User: A lysine sits on a helix of the target, right beside a glutamate. How does an antibody Fv approach that patch of PilT, the bacterial twitching motility protein?

Target: MILLDTHTWVWWLTHPEKVSLSAQQTIKQATKEGEVGISAISCWEVAMLVAKGRLGFSVDVEAWVEKALSLGEMKLLELTPQIAIRATRLPGDFHGDPADRFLISTAMTHGIVLVTKDEAIHKYPHCRSIW

Starting Fv: VH: QVQLQQSGAELVKPGASVKLSCTPSGFTSTSYVIQWVKQRPEQGLEWIGRIRLYAGATKYDPKFQGKATITADTSSNTAYLQLSSLTSEDTAVYYCASETLEEPSIGNQVYWGQGTTVTVSS VL: DIEMTQSPSSLGVSVGEKVTMSCKSSQNLLSNYFDISSLAWYQQKPGQSPKLLIYWNKYRASGVPDRFTGTGSGTDFTLTISSVKAEDLAVYYCQQSLNGIRTFGAGTKLELK

This is the structural model for those sequences.
């Protein structure tokens, strides 16, 4: 299973040409196996972008998320108490925002690769990441 | 304006295969879903399956697995429906239908092609 | 597999009548997360491609008149036409879209008496 970060998830649904060729190949393969995950924190990030006026939908954000999930291509991974607490206790130094810490914590807790363009995450040695 | 152009009518023999095409135009996104729907004469609609054109992800109704193969060519922006081992039960009009996944307008419109008639006769 | 059952198979109506038709699914179509049912209604006039009328049970597609209303929940759904016009003579199909696979009902044909 792989985990998409929020930007990769939105791009894969709306502008897949913005996803790197290597990441595209990985996501396509994982889709065939039913092994693509997204985090509930990515739903929060999308809703925050809408609230800040950085995204506009013709429908409410709940409808957009429901449509995205209804494609049947992805599994929604919950933000559990374990994942939330581990996000505050990541090994080594990681100075990313809270959402990145939740995504890293999710990936490490499930033992899965995080698909992200974020250079700070790629430099973090305790989380496997690709782009 | 959004349009779906389907390939022309097909007259084919039992046991043969046929490949139908659907070319969308007027969309502003590279990410859209093309669905295929069968309608036999004086019968209802049967959903066959769909493909997310750029991603290549497919889903099929189980009744059509082994009968139908949905593919796409992103360079020509075209989706295909291949039907194999044709019988008289495959005589139908085949529609393609589409929607985009681009923000901000995911999912509130479905556009339909004109339909392609396939006639299987001996 | 989700089965969709429509009733009646046909209806005779006069212009101006209120009409209802039923669609039942073998499974609950309510979203696990939101108050959204994965149920659509399509209209198909003779010799034409289908046209989306209602999505998510209660939202009218663009350009659909307000005489068309979707109601119901869970497994039981109803399409209502408050005052039938001659242009509404068509076959009406419900469709479920849960989990990325879609299934049409058999349709309800609306005809003049």
């Amino acid at each position: 299973m792989i985990l998409l970060d929020t930007h990769t998830w939105v791009w894969w649904l709306t502008h897949p040409e913005k996803v790197s060729l290597s990441a595209q190949q990985t996501i396509k393969q994982a889709t065939k196996e039913g092994e693509v995950g997204i985090s509930a924190i990515s739903c929060w990030e999308v809703a925050m972008l809408v609230a800040k006026g950085r995204l506009g939908f013709s429908v409410d954000v709940e409808a957009w998320v429901e449509k995205a999930l209804s494609l049947g291509e992805m599994k929604l991974l919950e933000l559990t108490p374990q994942i939330a607490i581990r996000a505050t206790r990541l090994p080594g130094d990681f100075h990313g925002d809270p959402a990145d810490r939740f995504l890293i914590s999710t990936a490490m807790t499930h033992g899965i690769v995080l698909v992200t363009k974020d250079e700070a995450i790629h430099k973090y040695p305790h989380c496997r990441s690709i782009w | 304006q959004v349009q779906l152009q389907q390939s022309g009518a097909e007259l084919v023999k039992p046991g043969a295969s046929v490949k139908l095409s659907c070319t969308p135009s007027g969309f502003t996104s590279t990410s859209y879903v093309i669905q295929w729907v069968k309608q036999r004469p004086e019968q209802g609609l049967e959903w066959i399956g769909r493909i997310r054109l750029y991603a290549g992800a497919t889903k099929y109704d189980p009744k059509f697995q082994g009968k139908a193969t949905i593919t796409a060519d992103t360079s020509s922006n075209t989706a295909y429906l291949q039907l194999s081992s044709l019988t008289s039960e495959d005589t139908a009009v085949y529609y393609c239908a589409s929607e985009t996944l681009e923000e901000p307008s995911i999912g509130n419109q479905v556009y339909w092609g004109q339909g392609t008639t396939v006639t299987v006769s001996s | 597999d989700i089965e969709m059952t429509q009733s009646p198979s046909s209806l005779g109506v006069s212009v101006g009548e209120k009409v209802t038709m039923s669609c039942k699914s073998s499974q609950n179509l309510l979203s696990n997360y939101f108050d959204i049912s994965s149920l659509a209604w399509y209209q198909q006039k003779p010799g034409q491609s289908p046209k989306l009328l209602i999505y998510w049970n209660k939202y009218r597609a663009s350009g659909v008149p307000d005489r068309f209303t979707g109601t119901g929940s869970g497994t039981d759904f109803t399409l209502t036409i408050s005052s039938v016009k001659a242009e509404d003579l068509a076959v009406y199909y419900c469709q479920q879209s849960l989990n990325g696979i879609r299934t049409f009902g058999a349709g309800t044909k609306l005809e003049l008496k």

Expert: The lysine is target K67, and heavy-chain CDR-H3 reaches it. CDR-H1 and CDR-H2 cover the target around W12 to E17 and E73, while light-chain CDR-L1 lies along the helix near E66. Numbering is sequential along each chain. Every structure here is modelled and every binding outcome is a prediction drawn from it, with nothing measured. Each candidate is compared with the template, the best design so far.

User: What about heavy-chain E102A/light-chain S97F? E102 only grazes target T14, and S97 grazes target S70.

Expert: Computed binding is about unchanged, so the template stays. A102 brushes target T14 and H15, and F97 finds no steady partner. Heavy-chain R52 loses its salt bridge to target E73, but added packing elsewhere may compensate.

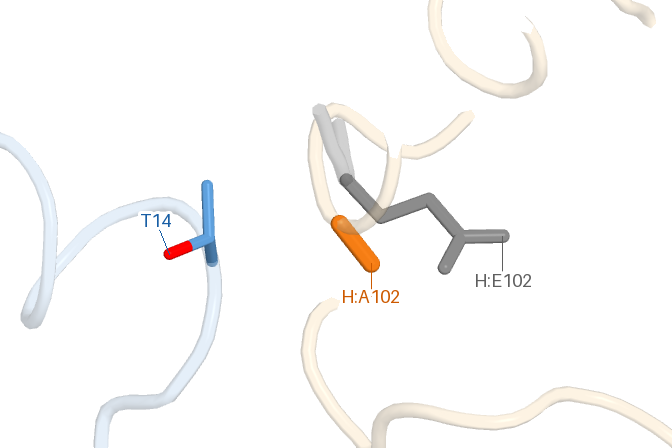
Heavy-chain E102A near target T14, with the old side chain gray, the new one orange and the target blue. Here and below, any dashes link polar atoms that lie close in one sampled model; the discussion ignores those that don't recur across predictions.

User: And heavy-chain Y54I/A57V? In CDR-H2, Y54 rests on target P16 and E17, while A57 hardly reaches target T31 and E73.

Expert: Predicted affinity increases, and this becomes the template. I54 packs against target W12, P16 and K28, and V57 against E73. Branched hydrophobic side chains probably suit those rings and the carbon stems of the charged residues, outweighing a lost salt bridge from heavy-chain R50 to target E73. Neither swap can be credited alone.

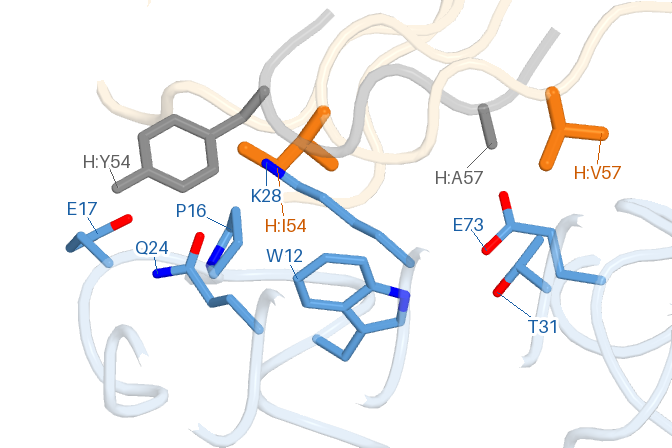
Heavy-chain Y54I/A57V among target W12, P16, E17, K28 and E73.

User: How does heavy-chain R50Y/light-chain F34P fare? R50 hydrogen-bonds to the backbone of target S70 and L71, and F34 packs on target E62, V65 and E66.

Expert: It comes out far behind in the prediction. Y50 keeps only the bond to L71, and P34 barely reaches E62. Losing the broad aromatic cover over the helix plausibly hurts, as may the loss of arginine's multiple donors.

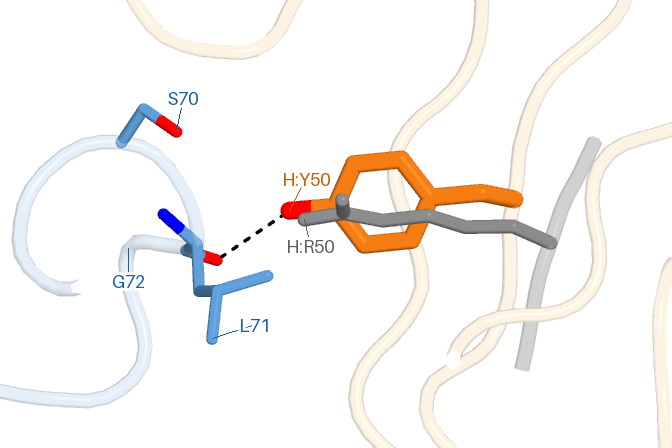
Heavy-chain R50Y beside target S70, L71 and G72.

User: What of heavy-chain S31T/light-chain G100P? S31 bonds to the backbone of target L13 and packs on T14 and P16; G100 skims target S70.

Expert: Computed binding goes down. T31 packs on L13 and T14 without the hydrogen bond, while P100 meets target L71 and G72. Threonine's extra methyl may crowd a spot sized for serine, though proline could also strain CDR-L3.

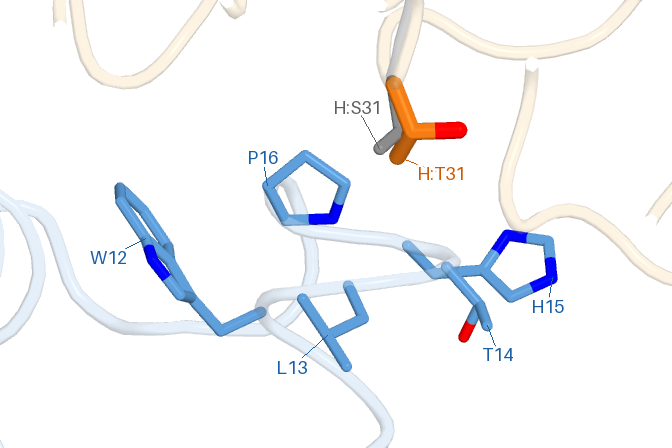
Heavy-chain S31T against target L13, T14 and P16.

User: Take heavy-chain V33T/P104F. V33 lightly touches target L71, and P104 shares a backbone hydrogen bond with target S58.

Expert: This pair underperforms in silico. T33 still just touches L71, while F104 lies on target G56 and loses the S58 bond. A ring may be a poor substitute for polar pairing with this loop.

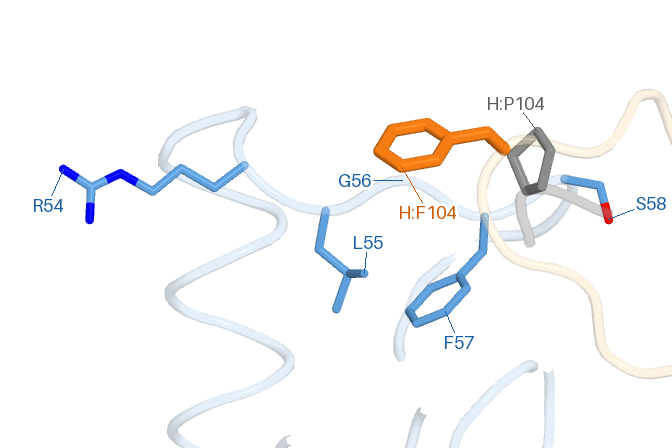
Heavy-chain P104F by target G56, F57 and S58.

User: What happens with heavy-chain E99Q/G107P? E99 forms a salt bridge with target K67, which G107 brushes.

Expert: Predicted affinity decreases. Q99 still hydrogen-bonds to K67 and packs on it, and P107 grazes target S58. A neutral amide probably holds lysine less well than a carboxylate, although proline may also restrict CDR-H3.

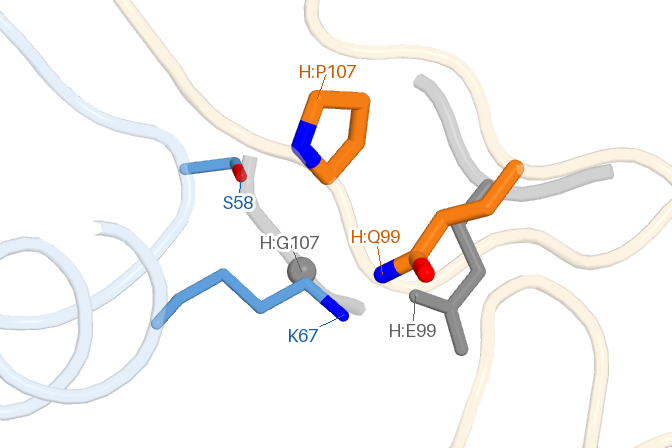
Heavy-chain E99Q/G107P with target S58 and K67.

User: And heavy-chain L101R/S105T? L101 nestles against target L13, K67 and L71, and S105 skims target S58.

Expert: The candidate is expected to reduce affinity sharply. It has no reliable pose, so its contacts are unknown. A positive charge between two leucines and a lysine is a likely problem, but that is inference.

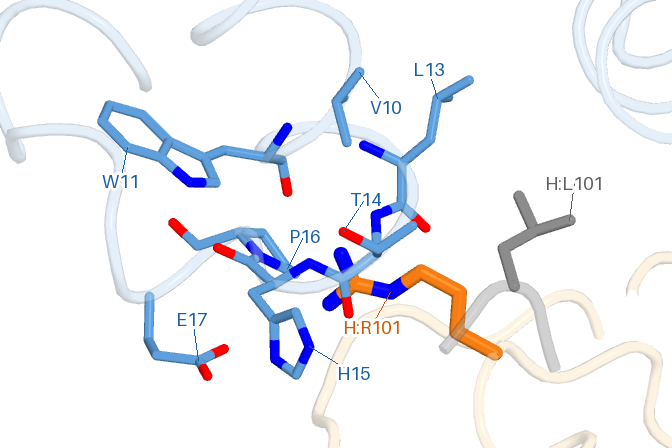
Heavy-chain L101R laid onto the earlier design's pose, near target L13 and T14.

User: How about heavy-chain S29G/light-chain S38P? S29 bonds to the backbone of target T14, and S38 barely meets target E66.

Expert: The prediction is roughly level, and the template stands. G29 gives up the bond and only grazes target E17, while P38 has no lasting contact. Light-chain S31 gains packing on target E66. Neither replaced serine seems essential.

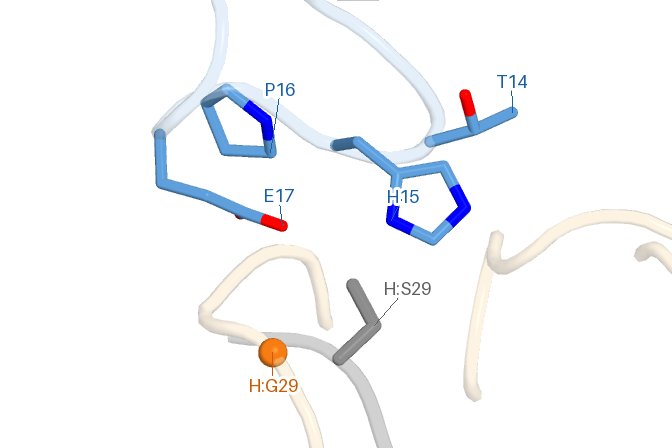
Heavy-chain S29G near target T14 and E17.

User: What does heavy-chain A55N/I106M do? A55 brushes target W12 and E73, and I106 packs on target W64 and K67.

Expert: Computed binding goes down. N55 gains a hydrogen bond to E73, but M106 leaves both partners and barely reaches target S58. An added polar contact may not repay the loss of isoleucine's compact fit.

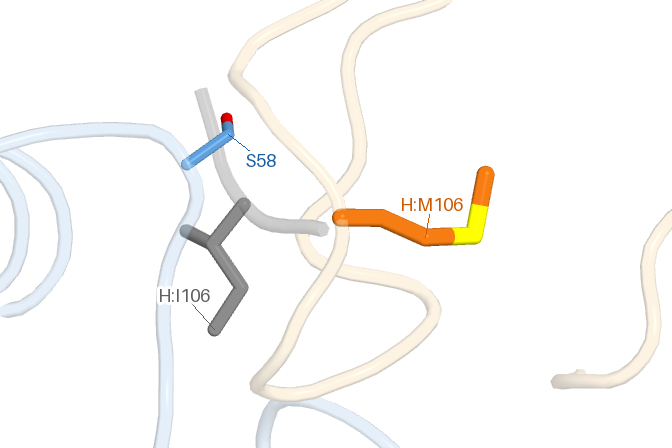
Heavy-chain I106M near target S58, with the old binder laid onto the new pose.

User: What about heavy-chain A55L/light-chain F34H? Again, A55 is just within reach of target W12 and E73, and F34 covers target E62, V65 and E66.

Expert: It underperforms badly in silico, with a pose too uncertain to read contacts from. Leucine may be too bulky there, or histidine too polar to replace phenylalanine over V65.

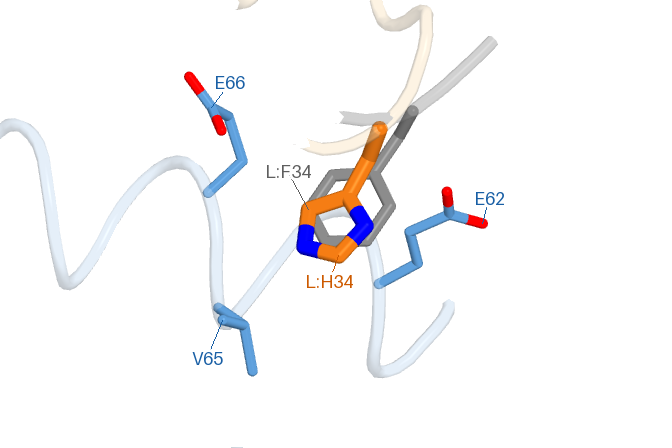
Light-chain F34H with target E62, V65 and E66.

User: And heavy-chain E99N/light-chain W56F? E99 pairs with target K67, and W56 in CDR-L2 lies across target A63, E66 and K67.

Expert: Predicted affinity decreases steeply. N99 hardly touches K67, whereas F56 keeps all three partners. Asparagine is both neutral and shorter, so the missing salt bridge is a likely cause, consistent with E99Q. The smaller ring may contribute too.

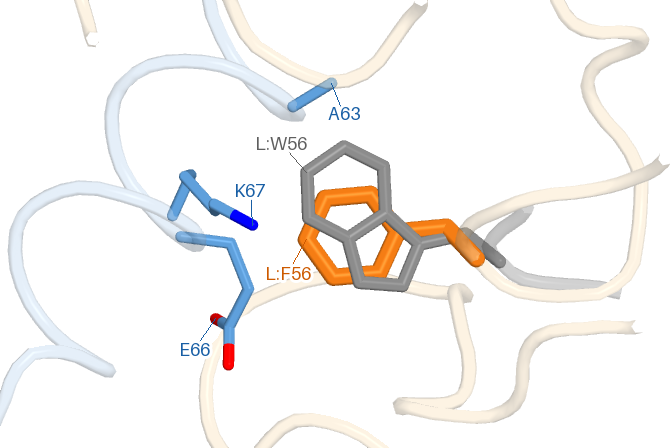
Light-chain W56F over target A63, E66 and K67.

User: Consider heavy-chain R50W/S105R. R50 bonds to the backbone of target S70 and L71 and packs on L71; S105 grazes target S58.

Expert: It comes out behind in the prediction. W50 keeps the packing but neither bond, and R105 still only grazes S58. Heavy-chain P104 also loses its bond to target S58. As with tyrosine, a ring at 50 seems less able to satisfy the backbone at the helix end.

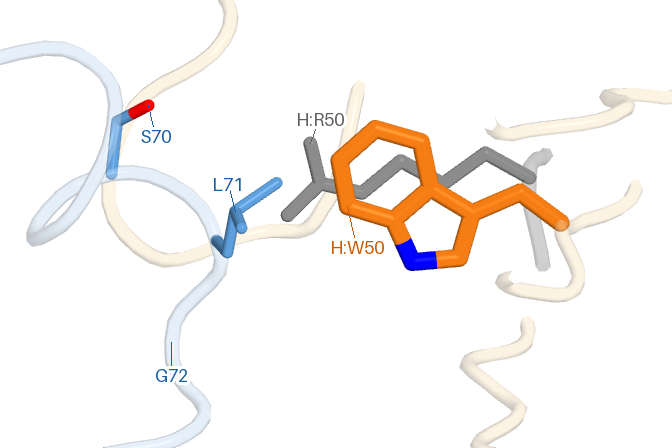
Heavy-chain R50W beside target S70, L71 and G72.

User: How does heavy-chain P104Q/light-chain I36L fare? P104 has that backbone bond with target S58, and I36 packs on target E62 and E66.

Expert: It outperforms the template in silico and replaces it. Q104 bonds to the backbone of target G56, and L36 packs on target E62 and A63. Heavy-chain E103 takes over the S58 backbone bond and also bonds to target H15, on which heavy-chain E102 now packs. Glutamine may let CDR-H3 resettle with polar contacts that phenylalanine did not bring, though leucine's share is unknown.

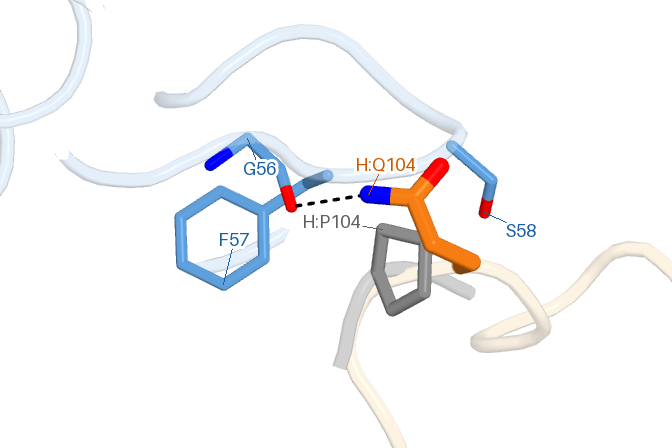
Heavy-chain P104Q along target G56, F57 and S58.

User: What of heavy-chain R52N/S105R? R52 bonds to the backbone of target W12, packs on L13 and forms a salt bridge with E73, while S105 skims target S58.

Expert: Computed binding goes down a long way. N52 bonds only to the backbone of target L71, and R105 adds no firm contact. Heavy-chain R50 picks up a salt bridge to target E73, but probably cannot replace an arginine that spans two parts of the site. S105R may share the blame.

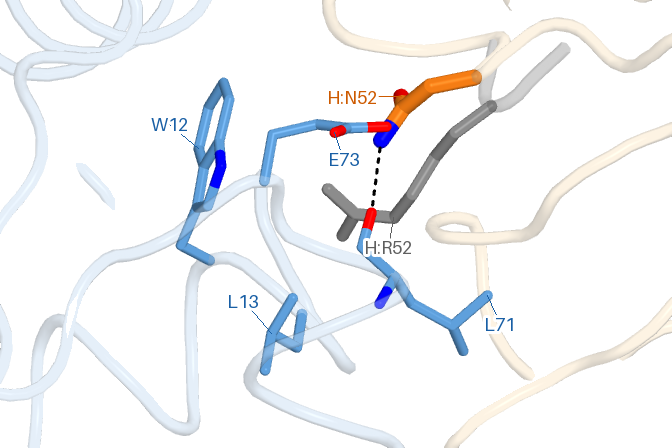
Heavy-chain R52N among target W12, L13, L71 and E73.

User: And heavy-chain G56D/light-chain K58S? Neither old residue touches the target consistently.

Expert: Predicted affinity holds about steady, so the template is kept. The new residues make no stable contact either. A few contacts appear elsewhere, including heavy-chain T30 with target E17, but the swapped positions seem peripheral.

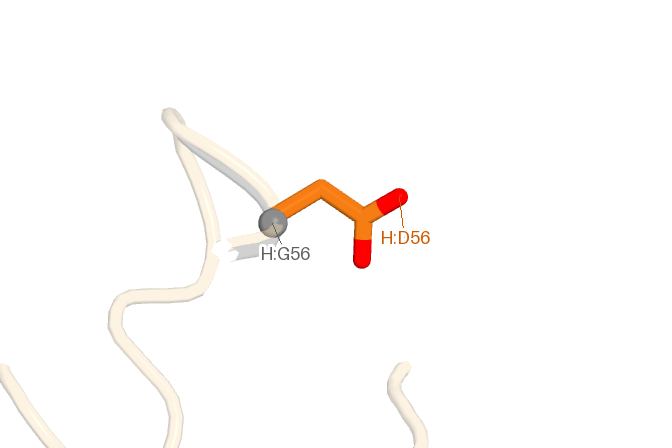
Heavy-chain G56D, with no target residue close enough to draw.

User: What about heavy-chain R52M/light-chain F34N? R52 links target W12, L13 and E73, and F34 sits on target E62, V65 and E66.

Expert: These swaps are expected to reduce affinity. M52 packs on target W12 and G72 without the salt bridge or backbone bond. N34 packs on E62 and bonds to its backbone, but leaves V65 and E66. Charge at 52 and hydrophobic breadth at 34 probably both matter.

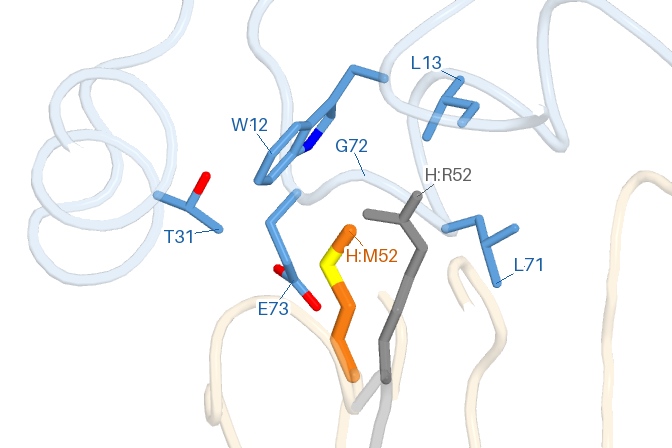
Heavy-chain R52M near target W12, G72 and E73.

User: Which design is best overall, and what does this target want?

Expert: The best carries heavy-chain Y54I/A57V/P104Q and light-chain I36L. It comes out far ahead of the start in the prediction, with a confidently modelled interface.

Final Fv: VH: QVQLQQSGAELVKPGASVKLSCTPSGFTSTSYVIQWVKQRPEQGLEWIGRIRLIAGVTKYDPKFQGKATITADTSSNTAYLQLSSLTSEDTAVYYCASETLEEQSIGNQVYWGQGTTVTVSS VL: DIEMTQSPSSLGVSVGEKVTMSCKSSQNLLSNYFDLSSLAWYQQKPGQSPKLLIYWNKYRASGVPDRFTGTGSGTDFTLTISSVKAEDLAVYYCQQSLNGIRTFGAGTKLELK

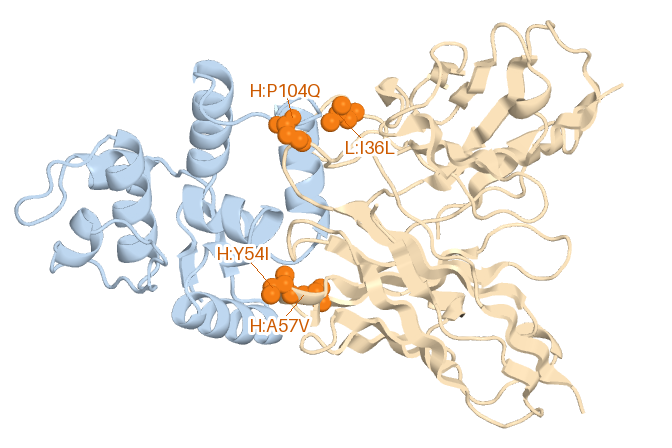
The whole final complex, with the target pale blue, the binder pale orange and side chains that differ from the start as orange spheres.

Since the swaps came in pairs, each position's role is inferred. Around target K67, the predictions favor an acid at heavy-chain 99, with aliphatic side chains at heavy-chain 101 and 106 reaching target L13 and W64. They favor arginines at heavy-chain 50 and 52 for the exposed target backbone and E73, and a small serine at heavy-chain 31 for the backbone of target L13.

Branched hydrophobic residues at heavy-chain 54 and 57 appear to suit target W12, P16, K28 and E73, and glutamine at heavy-chain 104 suits the backbone of target G56. Along the target helix from E62 to K67, the favored cover is light-chain F34, L36 and W56.

The predictions argue against neutralizing heavy-chain E99 or R52, adding positive charge at heavy-chain 101, placing rings at heavy-chain 50 or 104, enlarging heavy-chain A55, and trading light-chain F34 for a smaller or more polar side chain.